Scientist: A lone arginine stands among several acidic side chains on this patch of the target, the FAD assembly factor SdhE from Rickettsiales.

The target sequence is: MNNKNRSNLIKRLLYQSCNRGCKETDLIIGNFAKQYLQNMDDQDLETFDAILQMNDADIYDWYTKKKDIPLEFMSQVMTRVMEFKPTPK

The starting nanobody is: QVQLVESGGGMVQPGGSLRLSCAASGFTFSSYDMSWVRRAPGKGPEWVSYIADSGKLILYADSVKGRFTISRDNAKNTLYLQMNSLKPEDTALYYCARMSYFGPSAAYWGQGTQVTVSS

The two are predicted to dock like this:
């Protein structure tokens, strides 16, 4: 992926991460994206894009441990999202 | 060079226990999520368990919950799978897998260790 296409992809993913329409996932996913997206390689960006296509209720239930994540959805990107603690305040 | 060496397999009666080990070398073990995957005869791979690099996120397949326990010792570069209450359907070749840092597409696998549960 060339630098311009990569930059456009990162901008889209950041926007989508911050504008999910759910306050809890905006906070978690949005702040995760702000911290990590620039350092992801192209494969990790595709993995993160796939995570963003999942619905917010499932993501939040997994994050709060109300449900276990199906193992077929696991990746190190997903692990980082689930362990991420938005802002220390 | 990334190396993963599984051990601890064997033959056991139903209800028995085994402890699998995976010795890791050639990479910074403490930086990678790890998993156990198994292949039963004539079947494709099945994810068994997953553990984050920190050890704080742990997941199991429904078929092994309550019977299997994954753990890791980052100081010894070793991954473990304690298998209790073994059933014939647990018979498989068990692999230690290193997950990609940011993606599922580059997992590395060991040679596997055979677990056979039969009466």
């Amino acid at each position: 992926m060339n630098n311009k296409n990569r930059s456009n992809l990162i901008k889209r993913l950041l926007y989508q991460s911050c504008n999910r329409g759910c306050k809890e996932t905006d906070l978690i996913i949005g702040n995760f994206a702000k911290q990590y997206l620039q350092n992801m390689d192209d494969q990790d960006l595709e993995t993160f894009d796939a995570i963003l296509q999942m619905n917010d209720a499932d993501i939040y239930d997994w994050y709060t441990k109300k449900k276990d994540i199906p193992l077929e959805f696991m990746s190190q990107v997903m692990t980082r999202v689930m362990e991420f603690k938005p802002t220390p305040k | 060079q990334v190396q993963l060496v599984e051990s601890g397999g064997g033959m056991v009666q139903p209800g028995g226990s085994l402890r699998l080990s995976c010795a890791a070398s050639g990479f910074t073990f403490s930086s990678y999520d790890m998993s156990w995957v198994r292949r039963a005869p004539g079947k494709g791979p099945e994810w068994v368990s997953y553990i984050a690099d920190s050890g704080k996120l742990i997941l199991y397949a429904d078929s092994v919950k309550g019977r299997f326990t994954i753990s890791r010792d980052n100081a010894k570069n070793t991954l473990y799978l304690q298998m209790n209450s073994l059933k014939p359907e647990d018979t498989a070749l068990y692999y230690c897998a290193r997950m990609s840092y940011f993606g599922p597409s580059a997992a590395y696998w060991g040679q596997g260790t055979q677990v056979t549960v039969s009466s």

Colleague: All structures and outcomes here are computed predictions, and none has been confirmed by experiment. Numbering is sequential along each chain and follows no antibody scheme.

Scientist: Take p.Tyr50Arg in the binder's CDR2 with p.Gly103Leu in CDR3. What do the original residues touch?

Colleague: The starting design has no reliable placement on the target, so that is unknown. The pair is expected to hurt. This candidate cannot be placed either, leaving no contacts to explain why.

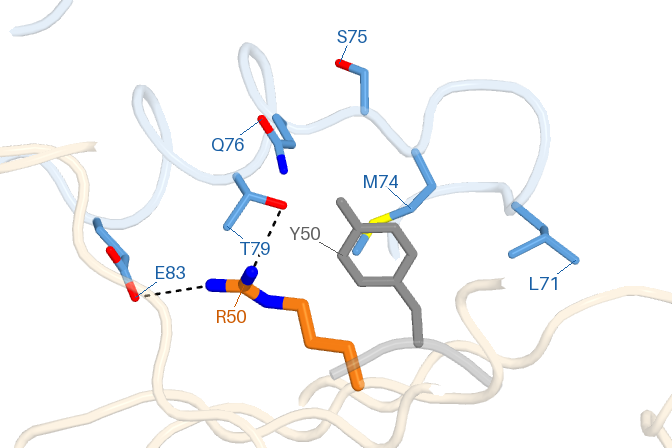
The p.Tyr50Arg site, with the old side chain gray, the new one orange, and target residues including Met74, Ser75 and Thr79 blue. Each close-up shows one of several predicted models, with close polar atoms joined by dashes; the description keeps to bonds found in a majority of the models.

Scientist: What about p.Met99Leu with p.Phe102Arg, both in CDR3?

Colleague: Their original contacts are equally unknown. These substitutions are also expected to hurt, and the pose stays uncertain, so the start remains the working design.

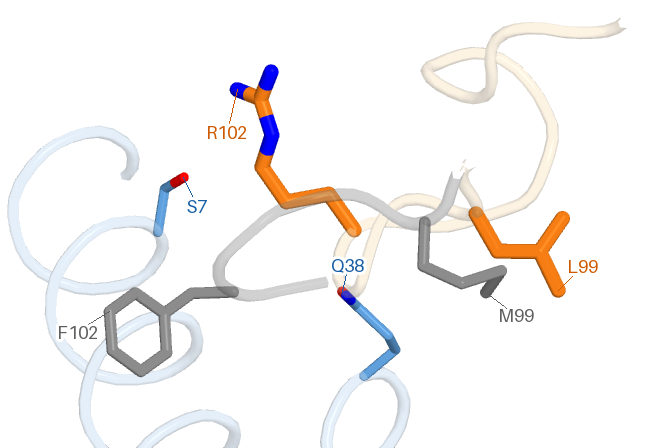
The substitutions p.Met99Leu and p.Phe102Arg, with the old binder overlaid on the new pose and target Ser7 and Gln38 drawn.

Scientist: And p.Leu57Ile in CDR2 with p.Pro104Arg in CDR3?

Colleague: Again the old contacts are unknown. This candidate is expected to help and becomes the working design. A credible pose appears, with binder Ile57 against target Thr79 and Glu83, while binder Arg104 finds no consistent partner. Isoleucine may fit the helix better, or losing proline may free the loop, but their effects cannot be separated.

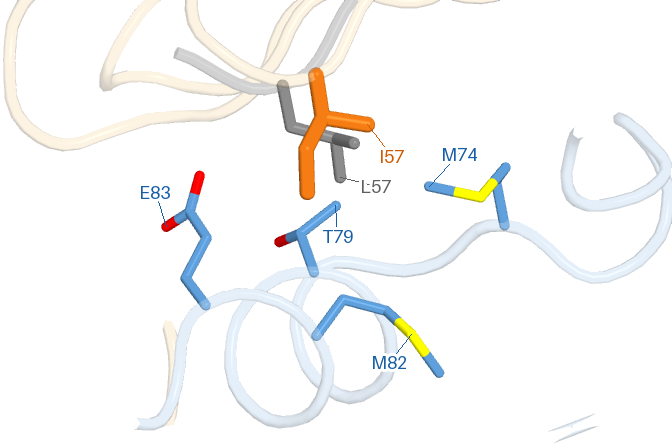
The p.Leu57Ile site with target Met74, Thr79, Met82 and Glu83.

Scientist: How does p.Tyr50Thr fare?

Colleague: Binder Tyr50 rests on target Met74 and Thr79 and hydrogen bonds to the target's Ser75 backbone. Replacing it is expected to hurt badly. The pose becomes uncertain, probably because threonine is too short to supply the ring's packing or reach that backbone.

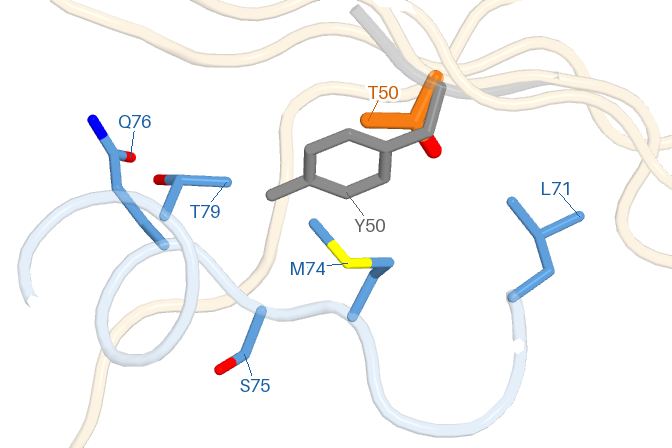
The p.Tyr50Thr variant overlaid on the earlier pose, with target Met74, Ser75 and Thr79.

Scientist: What of the same exchange in CDR3, p.Tyr101Thr?

Colleague: Binder Tyr101 only grazes target Asp44 and Gln76. The substitution is expected to make little difference and is not kept. Threonine lies against target Gln76 and makes a backbone hydrogen bond with it, perhaps replacing what little tyrosine offers here.

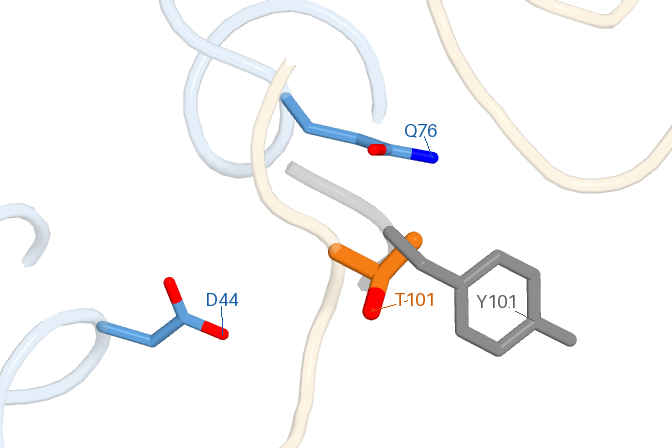
The p.Tyr101Thr site with target Asp44 and Gln76.

Scientist: And next door, p.Phe102His?

Colleague: Binder Phe102 has no stable contact with the target. Histidine is expected to help, and it joins the working design. It packs against target Gln43 and hydrogen bonds to it, suggesting that a polar ring suits this spot. Binder Asp33 also gains a backbone hydrogen bond to target Gln76.

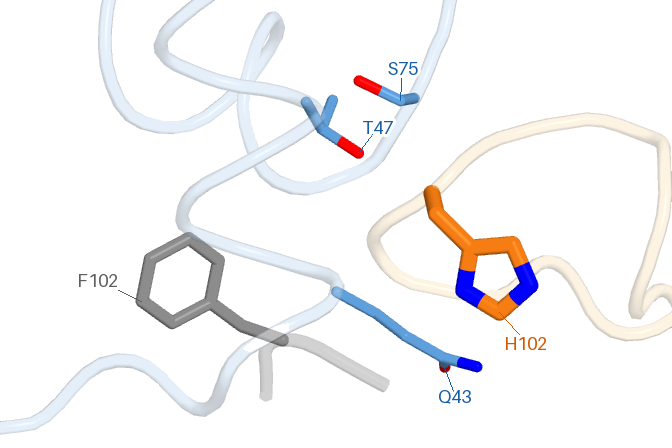
The p.Phe102His site, with the old binder overlaid on the new pose and target Gln43, Thr47 and Ser75 drawn.

Scientist: Suppose p.Asp33Ala in CDR1 comes with p.Asp53Arg in CDR2.

Colleague: Both aspartates form salt bridges with target Arg80. Binder Asp33 also hydrogen bonds to target Gln76 and Thr79, while binder Asp53 sits near the like charge of target Glu83. The pair is expected to hurt severely. No dependable pose remains, plausibly because the target's arginine loses both partners and faces a positive charge.

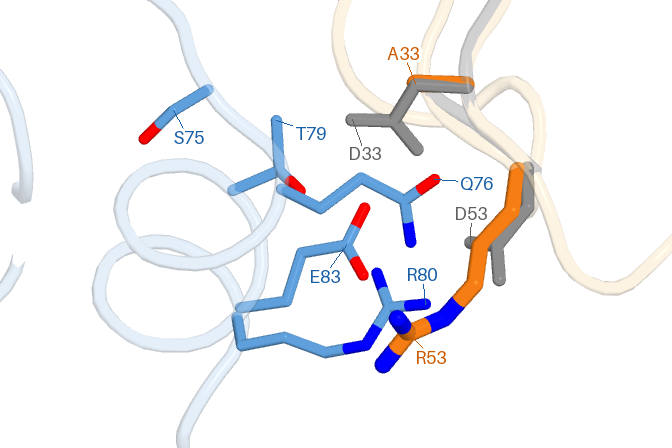
The p.Asp33Ala and p.Asp53Arg variant overlaid on the earlier pose, with target Thr79, Arg80 and Glu83.

Scientist: What happens with p.Tyr32Gln and p.Ser100Gln?

Colleague: Binder Tyr32, in CDR1, brushes target Gln76, and binder Ser100, in CDR3, bonds with it backbone to backbone. Changing both is expected to hurt greatly, and the placement becomes unreliable. A longer side chain at 100 might disturb that close approach, though either substitution could be responsible.

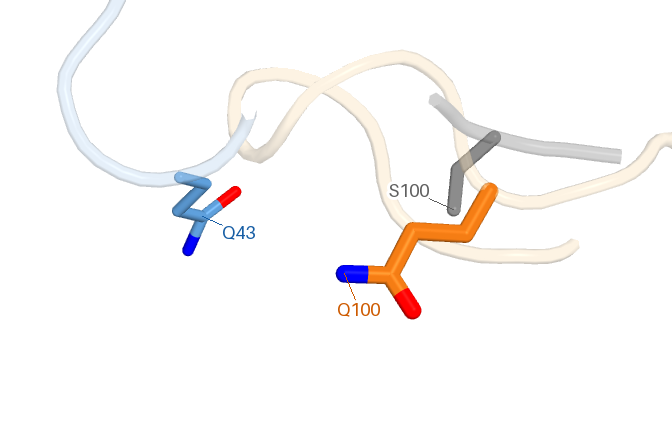
The p.Ser100Gln site overlaid on the earlier pose, with target Gln43.

Scientist: How about p.Ser31Ile in CDR1 with p.Tyr101Met?

Colleague: Binder Ser31 has a backbone hydrogen bond to target Gln76, and binder Tyr101 now lies against target Asp44, Gln76 and Val77. This candidate is expected to hurt. Isoleucine keeps the backbone bond, but methionine touches only Gln76 of those three. That loss may outweigh the contacts binder Arg104 gains with target Glu72, Phe73 and Met74.

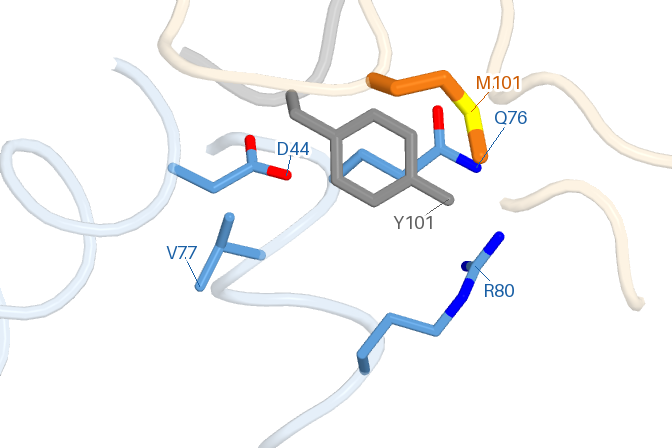
The p.Tyr101Met site with target Asp44, Gln76, Val77 and Arg80.

Scientist: What does p.Ile57His do?

Colleague: Binder Ile57 sits against target Thr79 and Glu83. Histidine there is expected to hurt badly, and no trustworthy pose emerges. A flat, polar ring probably fits this helix surface less well than a compact aliphatic group.

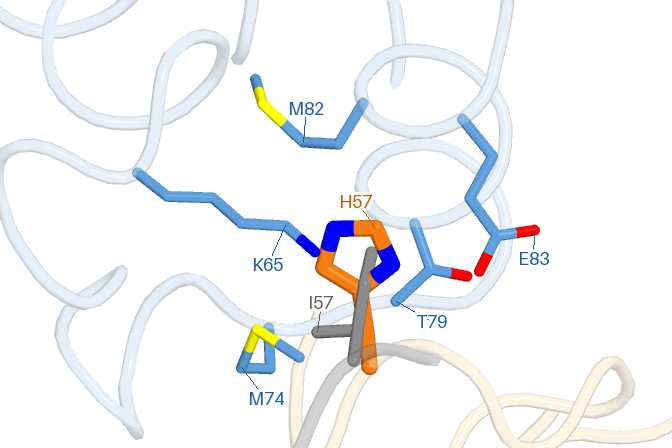
The p.Ile57His site with target Met74, Thr79, Met82 and Glu83.

Scientist: And p.Ser31Asn with p.Ile57Tyr?

Colleague: The serine's backbone bonds to target Gln76, and the isoleucine meets target Thr79 and Glu83. Together the substitutions are expected to hurt substantially. Asparagine keeps the backbone bond, and tyrosine reaches target Lys65, Ile69, Met74, Met82 and Glu83, but binder Tyr50 loses its bond to target Ser75. The bulky ring may shift the interface, so more contacts need not mean a better fit.

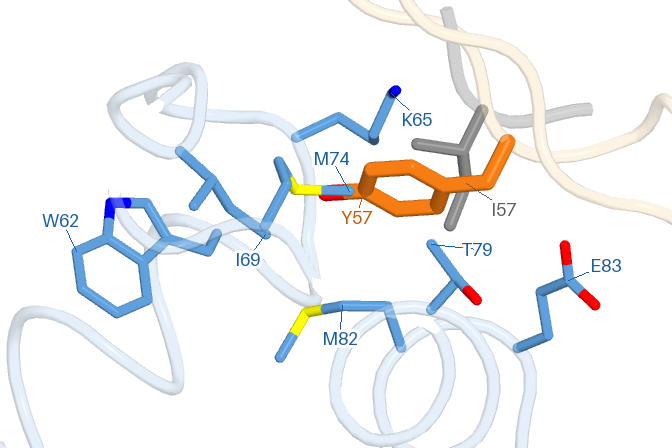
The p.Ile57Tyr site with target Lys65, Ile69, Met74, Met82 and Glu83.

Scientist: Consider p.Ser54Glu in CDR2 with p.His102Phe.

Colleague: Binder Ser54 hydrogen bonds to target Glu83, and binder His102 to target Gln43. This combination is expected to hurt heavily, leaving the pose unresolved. Glutamate may repel target Glu83, and phenylalanine cannot make histidine's side-chain bond, but their shares are unknown.

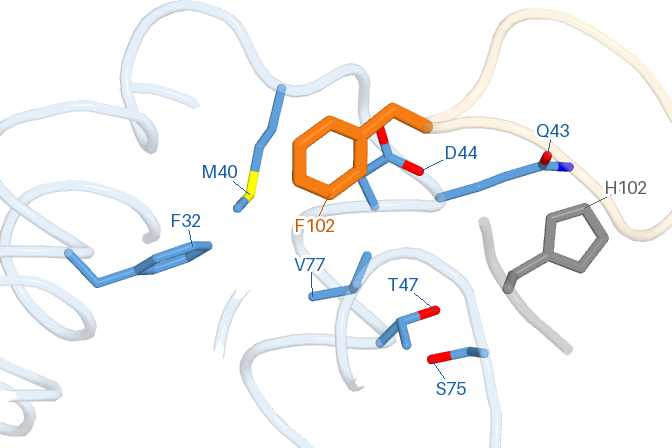
The p.His102Phe site overlaid on the earlier pose, with target Gln43, Asp44 and Thr47.

Scientist: What about p.Asp33Ala alone?

Colleague: The aspartate engages target Gln76, Thr79 and Arg80. Even by itself, its replacement is expected to hurt severely, and the binder has no clear placement. Alanine can offer neither the salt bridge nor the side-chain hydrogen bond, so this carboxylate looks like an anchor.

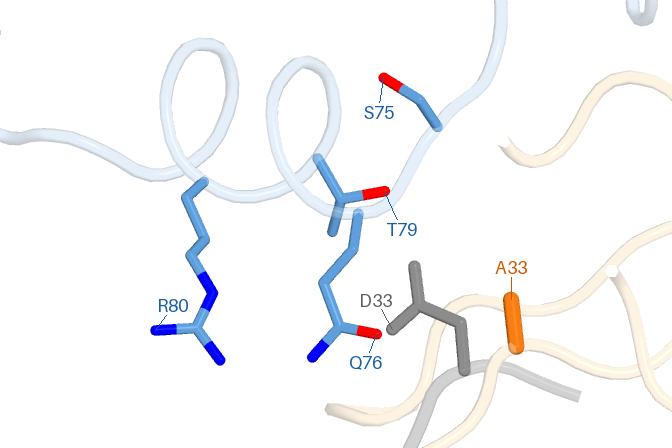
The p.Asp33Ala site with target Ser75, Gln76, Thr79 and Arg80.

Scientist: And p.Tyr101Met alone?

Colleague: The tyrosine covers target Asp44, Gln76 and Val77. Methionine is expected to hurt here too. It retains only the Gln76 contact, perhaps taking up room without matching the ring's packing.

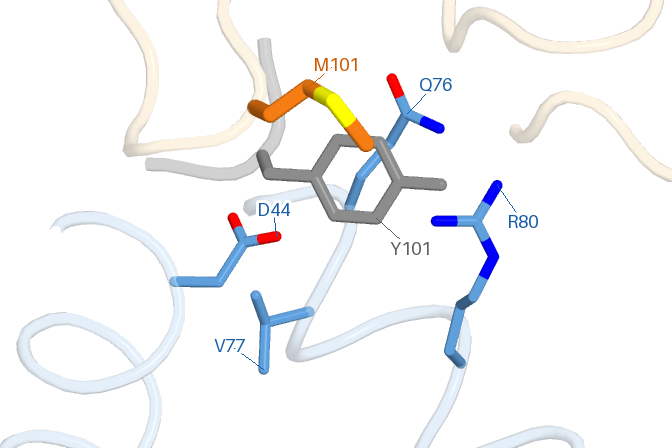
The p.Tyr101Met substitution beside target Asp44, Gln76 and Val77.

Scientist: How does p.Tyr101Gly fare with p.Arg104Trp?

Colleague: Binder Tyr101 has those same contacts, and binder Arg104 leans on target Glu72. The pair is expected to help greatly, and this becomes the working design. Glycine makes a backbone hydrogen bond to target Thr47, while tryptophan lies against target Glu72 and bonds to the target's Leu71 backbone. Binder Trp47 and Tyr50 gain packing on target Glu72 and Ser75, respectively. Glycine may let the loop settle while tryptophan adds a broad surface, but neither can be credited alone.

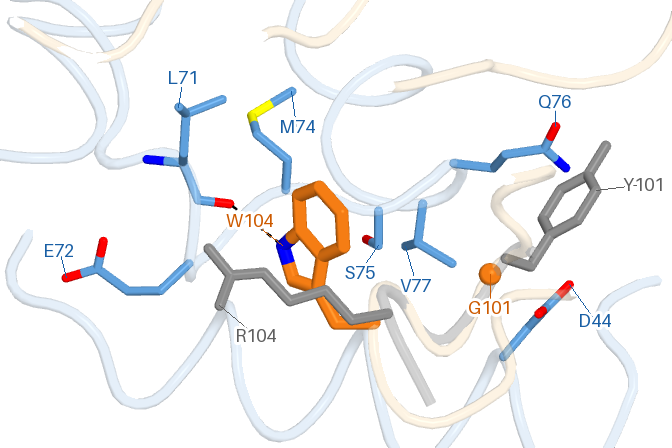
The substitutions p.Tyr101Gly and p.Arg104Trp with target Asp44, Leu71, Glu72 and Gln76.

Scientist: What follows from p.Asp33Ala with p.Lys56Gly?

Colleague: Binder Asp33 still engages target Gln76, Thr79 and Arg80, while binder Lys56, in CDR2, skims target Lys65 and Glu83. This candidate is expected to hurt badly and has no reliable pose. Losing the aspartate is probably enough to explain that, so the glycine's effect is unclear.

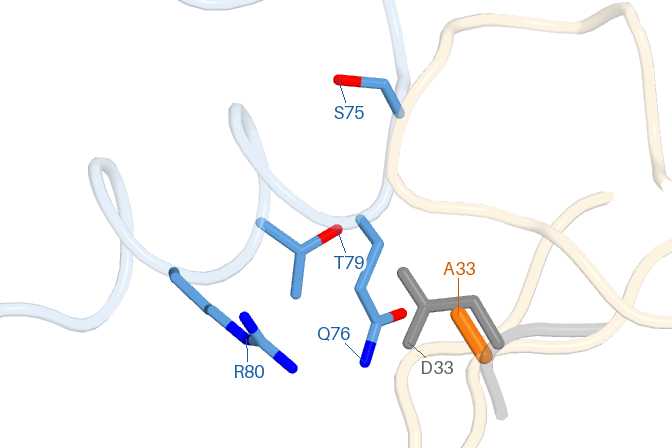
The p.Asp33Ala substitution beside target Gln76, Thr79 and Arg80.

Scientist: Which candidate ranks best overall?

Colleague: The one carrying p.Leu57Ile, p.Tyr101Gly, p.Phe102His and p.Pro104Trp relative to the start. Together they are expected to help greatly, although the predicted interface is only moderately confident.

Its sequence is: QVQLVESGGGMVQPGGSLRLSCAASGFTFSSYDMSWVRRAPGKGPEWVSYIADSGKIILYADSVKGRFTISRDNAKNTLYLQMNSLKPEDTALYYCARMSGHGWSAAYWGQGTQVTVSS

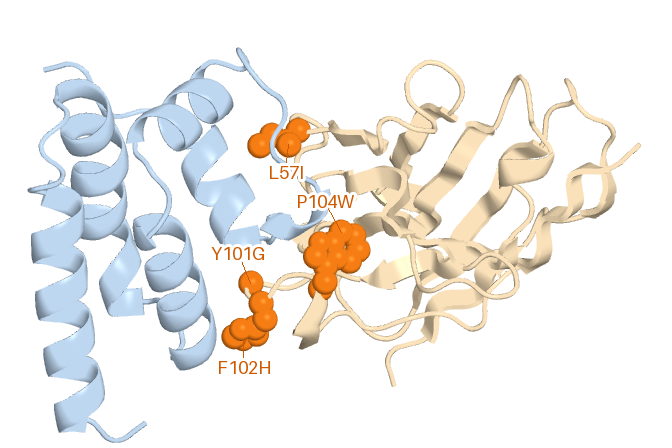
The whole final complex, with the target pale blue, the binder pale orange and side chains that differ from the start as orange spheres.

Scientist: So what does this target want from a binder?

Colleague: The predictions favor aspartates at binder positions 33 and 53 facing target Arg80, with the clearest evidence for 33. They favor tyrosine at 50 and compact isoleucine at 57 around target Thr79, and small serines at 54 and 100 bonding to target Glu83 and Gln76. In CDR3, they favor histidine at 102 for target Gln43, and glycine at 101 together with tryptophan at 104. Binder Trp47 and Leu59 pack around target Leu71, and binder Lys65 pairs with target Asp68, though no candidate varies them.

The predictions argue against removing the binder's charge at 33, shortening 50, or placing a ring at 57 or methionine at 101. On the weaker evidence of paired substitutions, they also discourage like charges opposite target Arg80 or Glu83.